Student: The site on this target is awkward chemically. Leucines, valines and a methionine make a greasy patch, but aspartates, asparagines and a glutamate sit close by, so a binder has to bury oily side chains and still satisfy polar and charged ones. The target is the oxidative stress defense protein from Enterobacterales, possibly a single domain of it, and the binder is a 67-residue minibinder.
Target sequence: MPAGPHIITSGSAGIDIVPDIAILTIEVSELAKEAAAAKKQVDQRVAQYFDFLQKQNIDKKDINAANLRTQAEYDYKKAGETVLKGYRAVRQIRVTLRHLDKMNELLDQALKLGLNEISAVDLDVADPKKYREEVRKKAIDNALSTASSVAQDFKSTLGCRYTASATVRLTTSQCR
Starting binder: MSEEEFRRIAERAVRELEREGVRVRREEFVIIADGQYFFAAYDDGRRFVLLINADPNGEPRVRRYRR

Structure prediction before any mutation:
């Protein structure tokens, strides 16, 4: 901690960002009498969509289809009885789309393949580190601007020079 | 298409959902990197119910999702 007089101030900043990527979550669901059959049907439809994505030059690293689950599904009758309807397999396909002009083609093809369950569309930026650094710099500049205003008041009274610290506390060390 | 035209299309789609008994709670409008308009709506159960997008020179695409 500095020994001389100091000012504690903080800065904040925000920037408006323009999304340039989209993360699409598409669910594939099939019901069958046996769990293995439901899984096979899901895997076949997932493979069809995967082939389409590769034709659209979407990199394999931007496609994730590992979330498979199966569960029994029941039908509830009027007599209060529960009847096993079958087994439902569900897999999610998560696609990172880096060329947003292809969004409609991806969504239309999903519909054509019977993959009409969109569970999420998340808009994001491809390079978040760049934006974090920009916001951090603006917060530092904001903190410095605030400290300069306060320091002028103290300088009239104390005759000391003031220094600033990013987004936390500003300290001064110039007073003899 | 203009932002005003797109917003009007989105408002119509929301009204149609509300006429069908869907209570729209949250609406999001965004202009994304290639100048495309994007509109998403969620119901009072936070379920995704509507997606509309249009590129600046294209036709809007209205997609409804079941709950």
How does the starting design handle the problem?

Tutor: It divides the work. In the model, the binder's Val30, Ile32, Phe38 and Phe48 cover the greasy part, which includes the target's Pro19, Leu100, Met103, Val121 and Leu123. The binder's Asn53, Arg61 and Arg63 face the target's Asn104 and Asp108, with both arginines forming salt bridges to that aspartate. Structures and binding effects alike are computed here, and none of them is an experimental result.

Student: Take Leu51Tyr first. Position 51 is on the binder's third strand, and the swap trades a compact greasy side chain for a larger aromatic one with a hydroxyl.

Tutor: Predicted binding is weaker, so the starting design remains the incumbent. Leu51 only brushes the target's Leu107 and Val121. With Tyr51 the model cannot settle on a reliable placement, so there are no new contacts to read. The extra size may be hard to fit there.

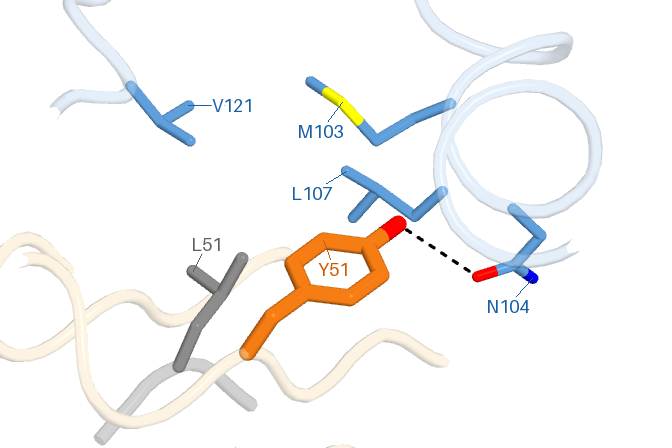
Leu51Tyr in close-up, with the old side chain gray, the new one orange, and the target's Met103, Asn104, Leu107 and Val121 blue. Here and below, any dashes link polar atoms that lie close in one sampled model; the text goes by what most predictions agree on, which may be fewer bonds.

Student: Next is Asp34Asn, in a binder loop. It removes a negative charge and keeps nearly the same size.

Tutor: This variant is predicted to bind more strongly, and it becomes the incumbent. Asp34 has no lasting contact with the target, whereas Asn34 lightly meets the target's Asp101. The binder's Tyr42 also gains a hydrogen bond to the backbone of the target's Val121. A likely reason is charge: an aspartate near Asp101 would be repelled, and a neutral asparagine is not.

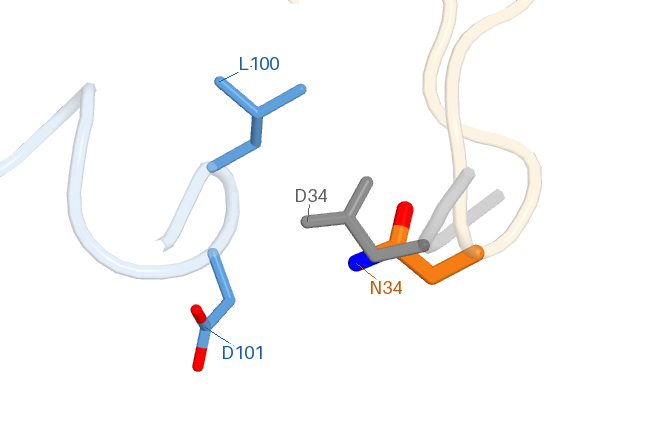
Asp34Asn in close-up, with the target's Leu100 and Asp101.

Student: What about Tyr65Asn, on the fourth strand? A big aromatic ring gives way to a small polar side chain.

Tutor: Weaker predicted binding, so the incumbent keeps Tyr65. That tyrosine rests against the target's Ile118. Asn65 sits against Glu117 instead and hydrogen-bonds to the backbone of Ile118, while the binder's Arg47 picks up a salt bridge with Glu117. Tyr42 loses its contacts with Ala120 and Val121, and Arg63 loses a hydrogen bond to the backbone of Asn104. The new polar contacts probably don't repay the lost aromatic surface.

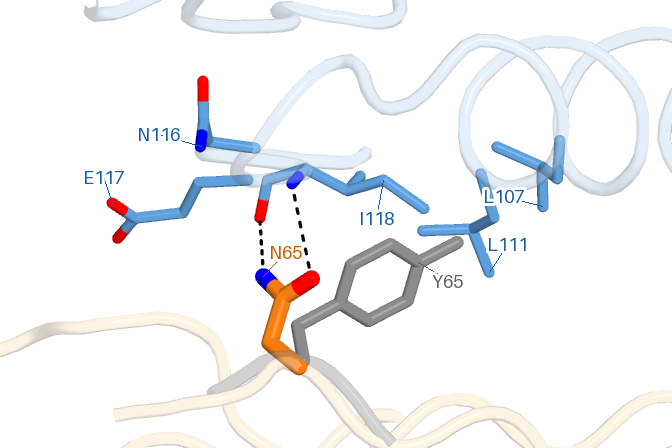
Tyr65Asn in close-up, with the target's Leu107, Leu111, Asn116, Glu117 and Ile118.

Student: Arg47Lys looks conservative: a loop position, and the positive charge stays.

Tutor: Even so, predicted binding is far weaker, and the incumbent stands. Arg47 makes no lasting contact with the target in the incumbent, and the variant has no trustworthy placement. The contacts therefore don't explain the size of the drop.

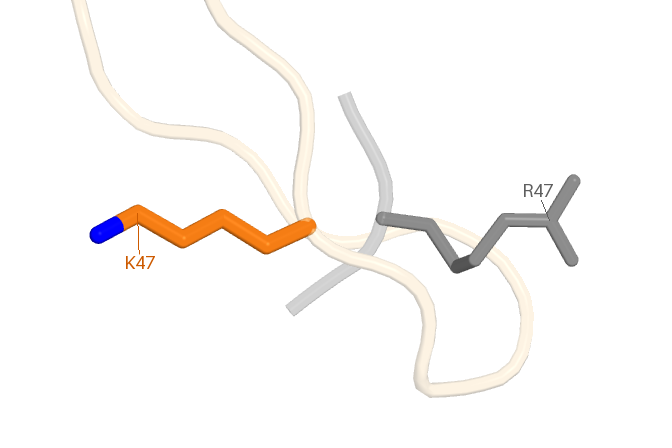
Arg47Lys in close-up, the variant laid onto the earlier design's pose, with no target residue close enough to be drawn.

Student: Now two swaps together: Val30Ala on the first strand and Tyr65Leu on the fourth. Both leave a smaller greasy side chain.

Tutor: The pair is predicted to bind far more weakly, so neither swap is kept. Val30 lies against the target's Pro19 and Leu123, and Tyr65 against Ile118. The model finds no dependable position for the double variant. Lost greasy surface is a plausible cause, but the two swaps can't be separated here.

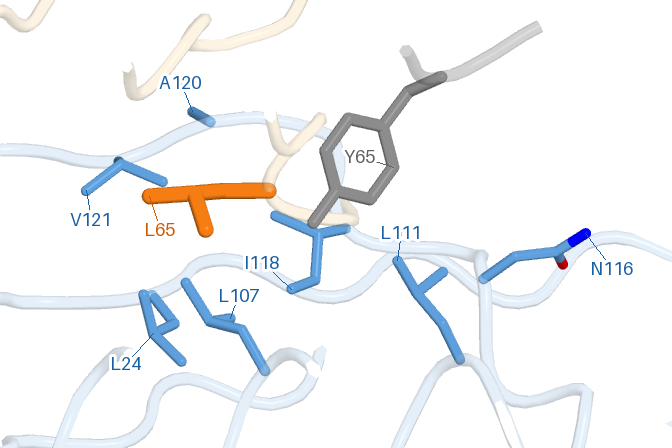
Tyr65Leu in close-up, the variant laid onto the earlier design's pose, with the target's Leu24, Leu107, Leu111, Asn116, Ile118, Ala120 and Val121.

Student: Ile32Leu, on the first strand, keeps the same atoms and only moves the branch in the side chain. Can that matter?

Tutor: By prediction, a great deal: binding is far stronger, and the variant becomes the incumbent, now carrying Asn34 and Leu32. Both side chains touch the target's Pro19, Leu100 and Leu123, so the difference is probably one of shape. Asn34 also comes to rest against Leu100. The Tyr42 and Arg63 contacts that vanished with Tyr65Asn vanish here too, so their loss alone can't decide an outcome.

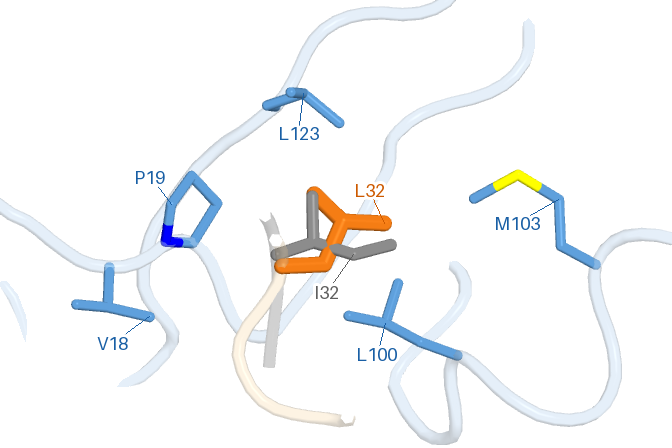
Ile32Leu in close-up, with the target's Val18, Pro19, Leu100, Met103 and Leu123.

Student: Arg47Lys returns, this time alongside Val30Arg, which puts a long, charged side chain on the first strand.

Tutor: Together they give stronger predicted binding, and both are carried into the incumbent. Arg30 still covers the target's Pro19 and Leu123, as Val30 did, perhaps through the greasy stretch of its long side chain. Lys47, like Arg47, has no lasting contact. Phe38 lets go of Met103. The credit can't be divided, although Arg47Lys looked harmful alone in an earlier incumbent.

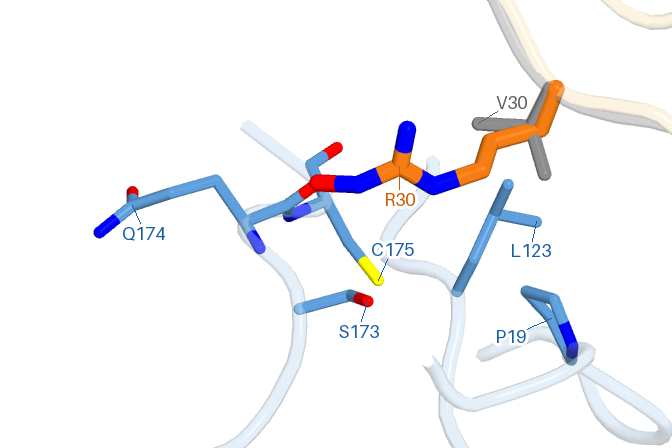
Val30Arg in close-up, with the target's Pro19, Leu123, Ser173, Gln174 and Cys175.

Student: Ile31Pro sits in the middle of the first strand, between two positions already discussed.

Tutor: Predicted binding becomes far weaker, and Ile31 stays. Residue 31 itself hardly changes, grazing the target's Val18 and Pro19 either way. The differences are elsewhere: Gln36 loses its hydrogen bond to the backbone of Leu100, and Leu51 loses Leu107, while Phe38 regains Met103 and Tyr65 reaches Leu111. Proline fits poorly inside a strand, so the harm may come through the binder's own fold.

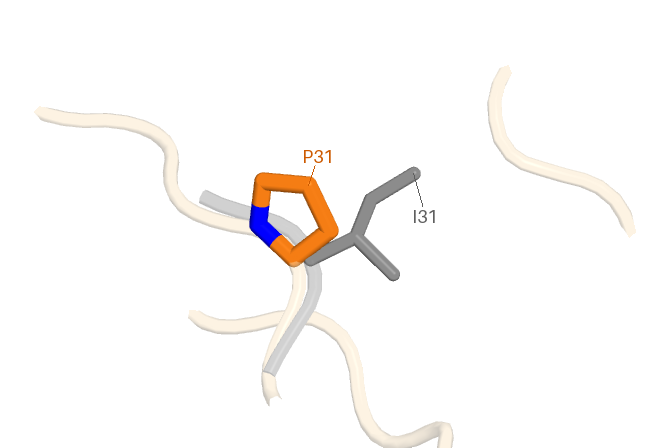
Ile31Pro in close-up, with no target residue close enough to be drawn.

Student: Does Tyr65Asn fare any differently in this newer incumbent?

Tutor: It does worse: predicted binding is now far weaker, against a plain drop before. Tyr65 here touches both Asn116 and Ile118 of the target. Asn65 again turns to Glu117 and hydrogen-bonds to the backbone of Ile118. Leu51 gains Val121, which evidently isn't enough. The loss of the broad aromatic ring remains the likeliest reason, and the incumbent is unchanged.

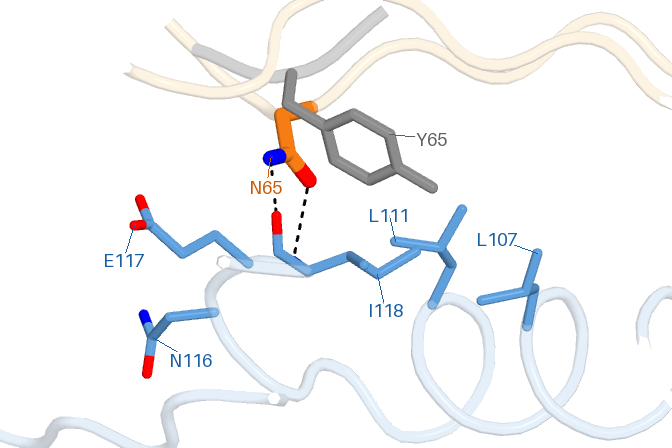
Tyr65Asn in close-up on the newer incumbent, with the target's Leu107, Leu111, Asn116, Glu117 and Ile118.

Student: Another pair: Glu28Asn on the first strand and Phe48Pro in a loop. One removes a charge, the other an aromatic ring.

Tutor: The double variant comes out weaker in predicted binding, so the incumbent holds. Glu28 leaves the target's Cys175, and Asn28 merely grazes Leu123. Phe48 spans Ile118, Ser119 and Val121, while Pro48 keeps only Ile118. Phe38 regains Met103, and Lys47 now reaches Ser119 and forms a salt bridge with Glu117. The smaller greasy surface at position 48 may contribute, but the pair doesn't show which swap matters more.

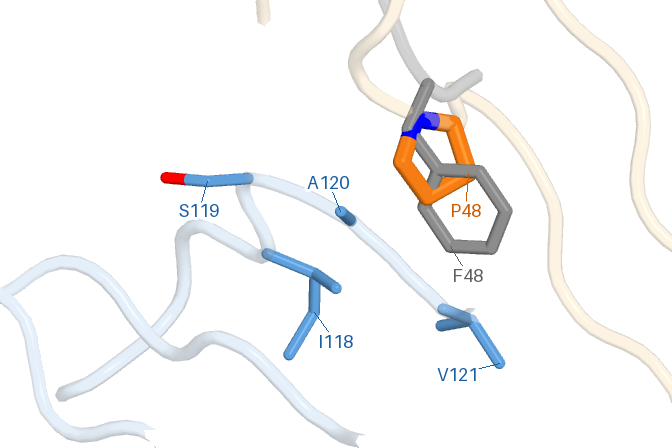
Phe48Pro in close-up, with the target's Ile118, Ser119, Ala120 and Val121.

Student: Arg63His, on the fourth strand, exchanges a long, positively charged side chain for a shorter ring.

Tutor: Far weaker predicted binding follows, and Arg63 is retained. Arg63 touches the target's Asn104 and Leu107, hydrogen-bonds to Asn104 and forms a salt bridge with Asp108. His63 keeps Leu107 and has a hydrogen bond to Asp108, but loses Asn104 and the salt bridge. The whole pose shifts, and Gln36 drops its bond to Leu100. Histidine is shorter and often uncharged, which probably suits this acidic spot less well.

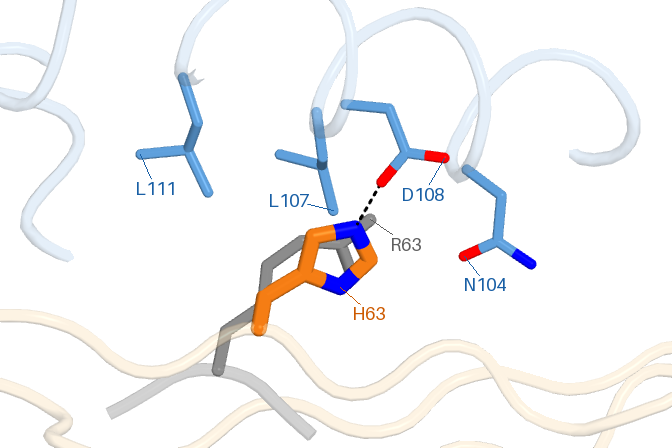
Arg63His in close-up, with the target's Asn104, Leu107, Asp108 and Leu111.

Student: Then Gln36His, on the second strand, one polar side chain for another.

Tutor: Polar isn't sufficient here: predicted binding is far weaker, and the incumbent keeps Gln36. That glutamine's side chain hydrogen-bonds to the backbone of the target's Leu100. The model can't place the histidine variant reliably. Perhaps the ring, with its different shape, can't replace that bond.

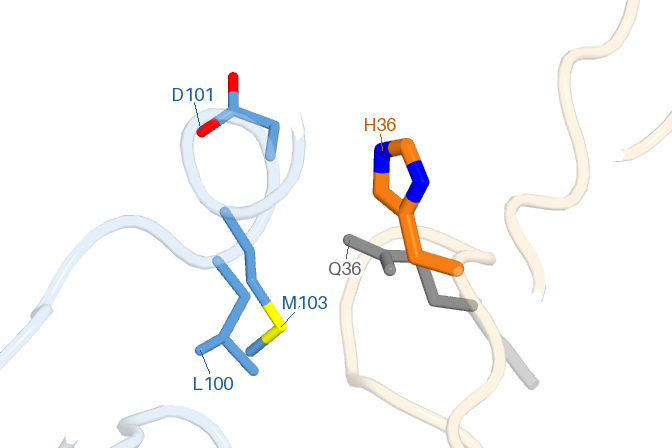
Gln36His in close-up, with the target's Leu100, Asp101 and Met103.

Student: Leu32Phe adds greasy bulk at a position that already faces a greasy surface.

Tutor: The variant is predicted to bind far more weakly, so Leu32 remains. Leucine touches Pro19, Leu100 and Leu123 of the target, and phenylalanine yields no reliable placement. The ring may simply be too large. With the isoleucine result, this suggests that shape counts as much as greasiness.

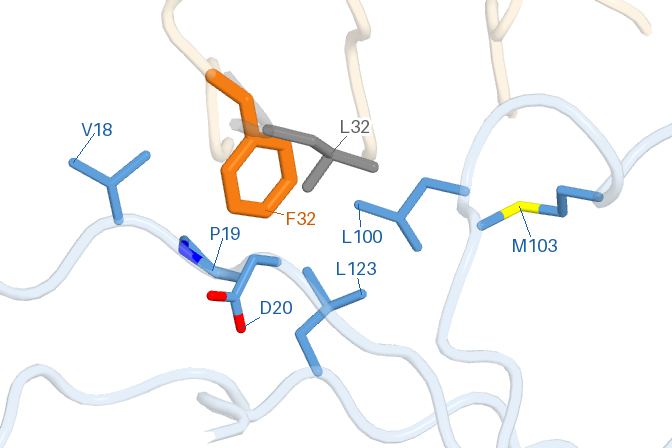
Leu32Phe in close-up, the variant laid onto the earlier design's pose, with the target's Val18, Pro19, Asp20, Leu100, Met103 and Leu123.

Student: Arg30Tyr tests position 30 by itself, with Lys47 left in place.

Tutor: Tyrosine gives weaker predicted binding, and Arg30 stays. Both side chains lie against the target's Pro19 and Leu123, and Phe38 even regains Met103. The lost positive charge may matter, but no charged partner appears in the contacts, so they leave the result unexplained.

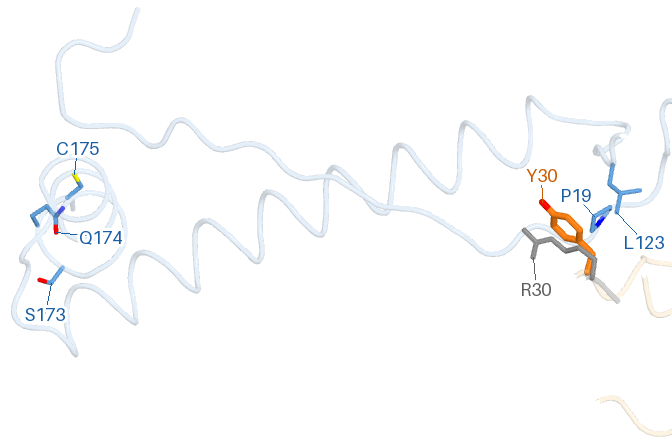
Arg30Tyr in close-up, with the target's Pro19, Leu123, Ser173, Gln174 and Cys175.

Student: Asn34Trp puts the largest side chain at a loop position now held by a small polar one.

Tutor: Predicted binding falls a long way, and the incumbent keeps Asn34. The asparagine rests on the target's Leu100 and hydrogen-bonds to Asp101. No believable placement emerges for tryptophan, whose bulk is probably too much for this spot.

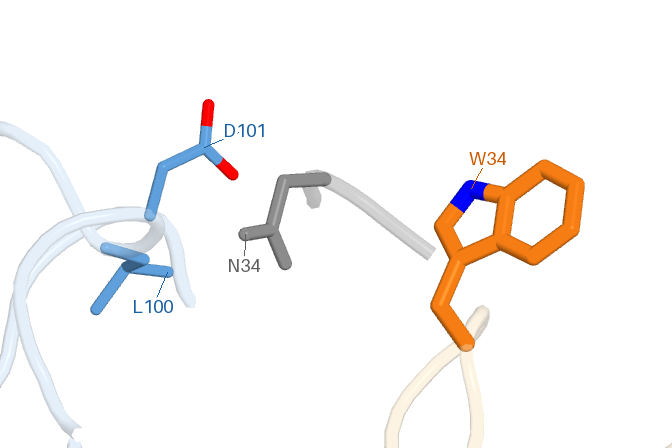
Asn34Trp in close-up, the variant laid onto the earlier design's pose, with the target's Leu100 and Asp101.

Student: And Gln36His combined with Tyr65Asn?

Tutor: Again far weaker in predicted binding, as each swap was alone, so the incumbent is untouched. His36 just reaches the target's Asp101 and lacks the bond to Leu100's backbone. Asn65 makes its familiar contacts with Glu117 and Ile118. Losing both the glutamine's bond and the tyrosine's ring probably hurts, though their shares can't be told apart.

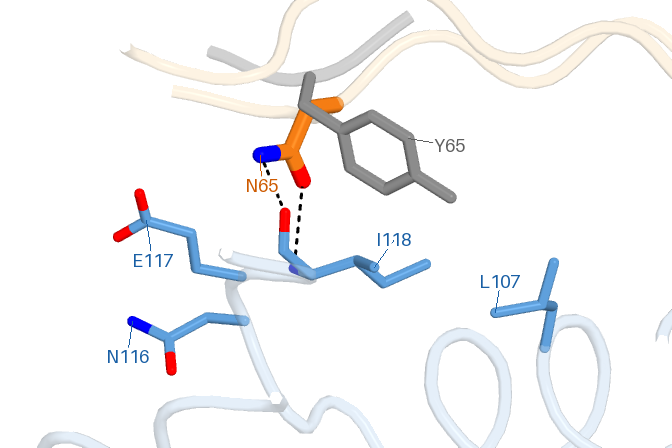
Tyr65Asn in close-up from the double variant, with the target's Leu107, Asn116, Glu117 and Ile118.

Student: So which design is the overall best?

Tutor: The incumbent carrying Arg30, Leu32, Asn34 and Lys47, whose predicted binding is far stronger than the starting design's.
Final design: MSEEEFRRIAERAVRELEREGVRVRREEFRILANGQYFFAAYDDGRKFVLLINADPNGEPRVRRYRR

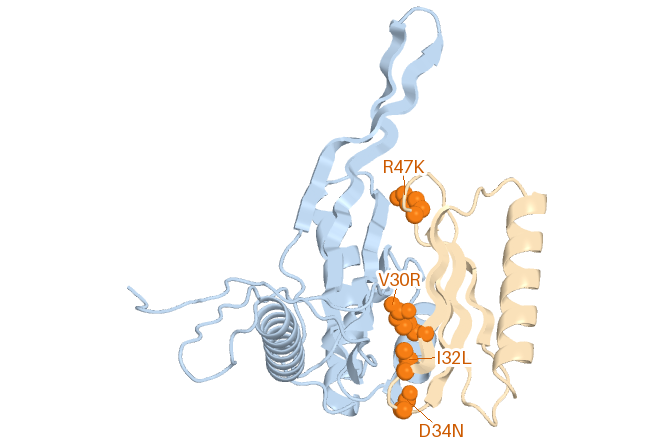
The whole final complex, target pale blue and binder pale orange, with the side chains that differ from the start as orange spheres.

Student: What does this target want from a binder, then?

Tutor: The predictions favor a greasy center of well-fitted shape. Leucine at 32 does better than isoleucine or phenylalanine against Pro19, Leu100 and Leu123. Phe38 and Phe48 cover the area around Val121, though Phe48 was changed only alongside Glu28. Leu51 is better left alone than made tyrosine.

Around that center, they favor specific polar partners. Position 34 wants a small, neutral, polar side chain beside Asp101, not a negative charge or a bulky ring. Gln36 should keep its bond to Leu100's backbone. Arg63 should stay positive and long for Asn104 and Asp108; Arg61 and Asn53 appear to help there, but were never varied. Position 65 wants tyrosine's ring against Asn116 and Ile118, since asparagine is weaker each time.

Arginine at 30 looks better than tyrosine, but its gain over valine arrived together with Lys47, so it is less certain. Lysine at 47 seems to depend on its surroundings. Proline within the first strand is best avoided, even where the residue hardly meets the target.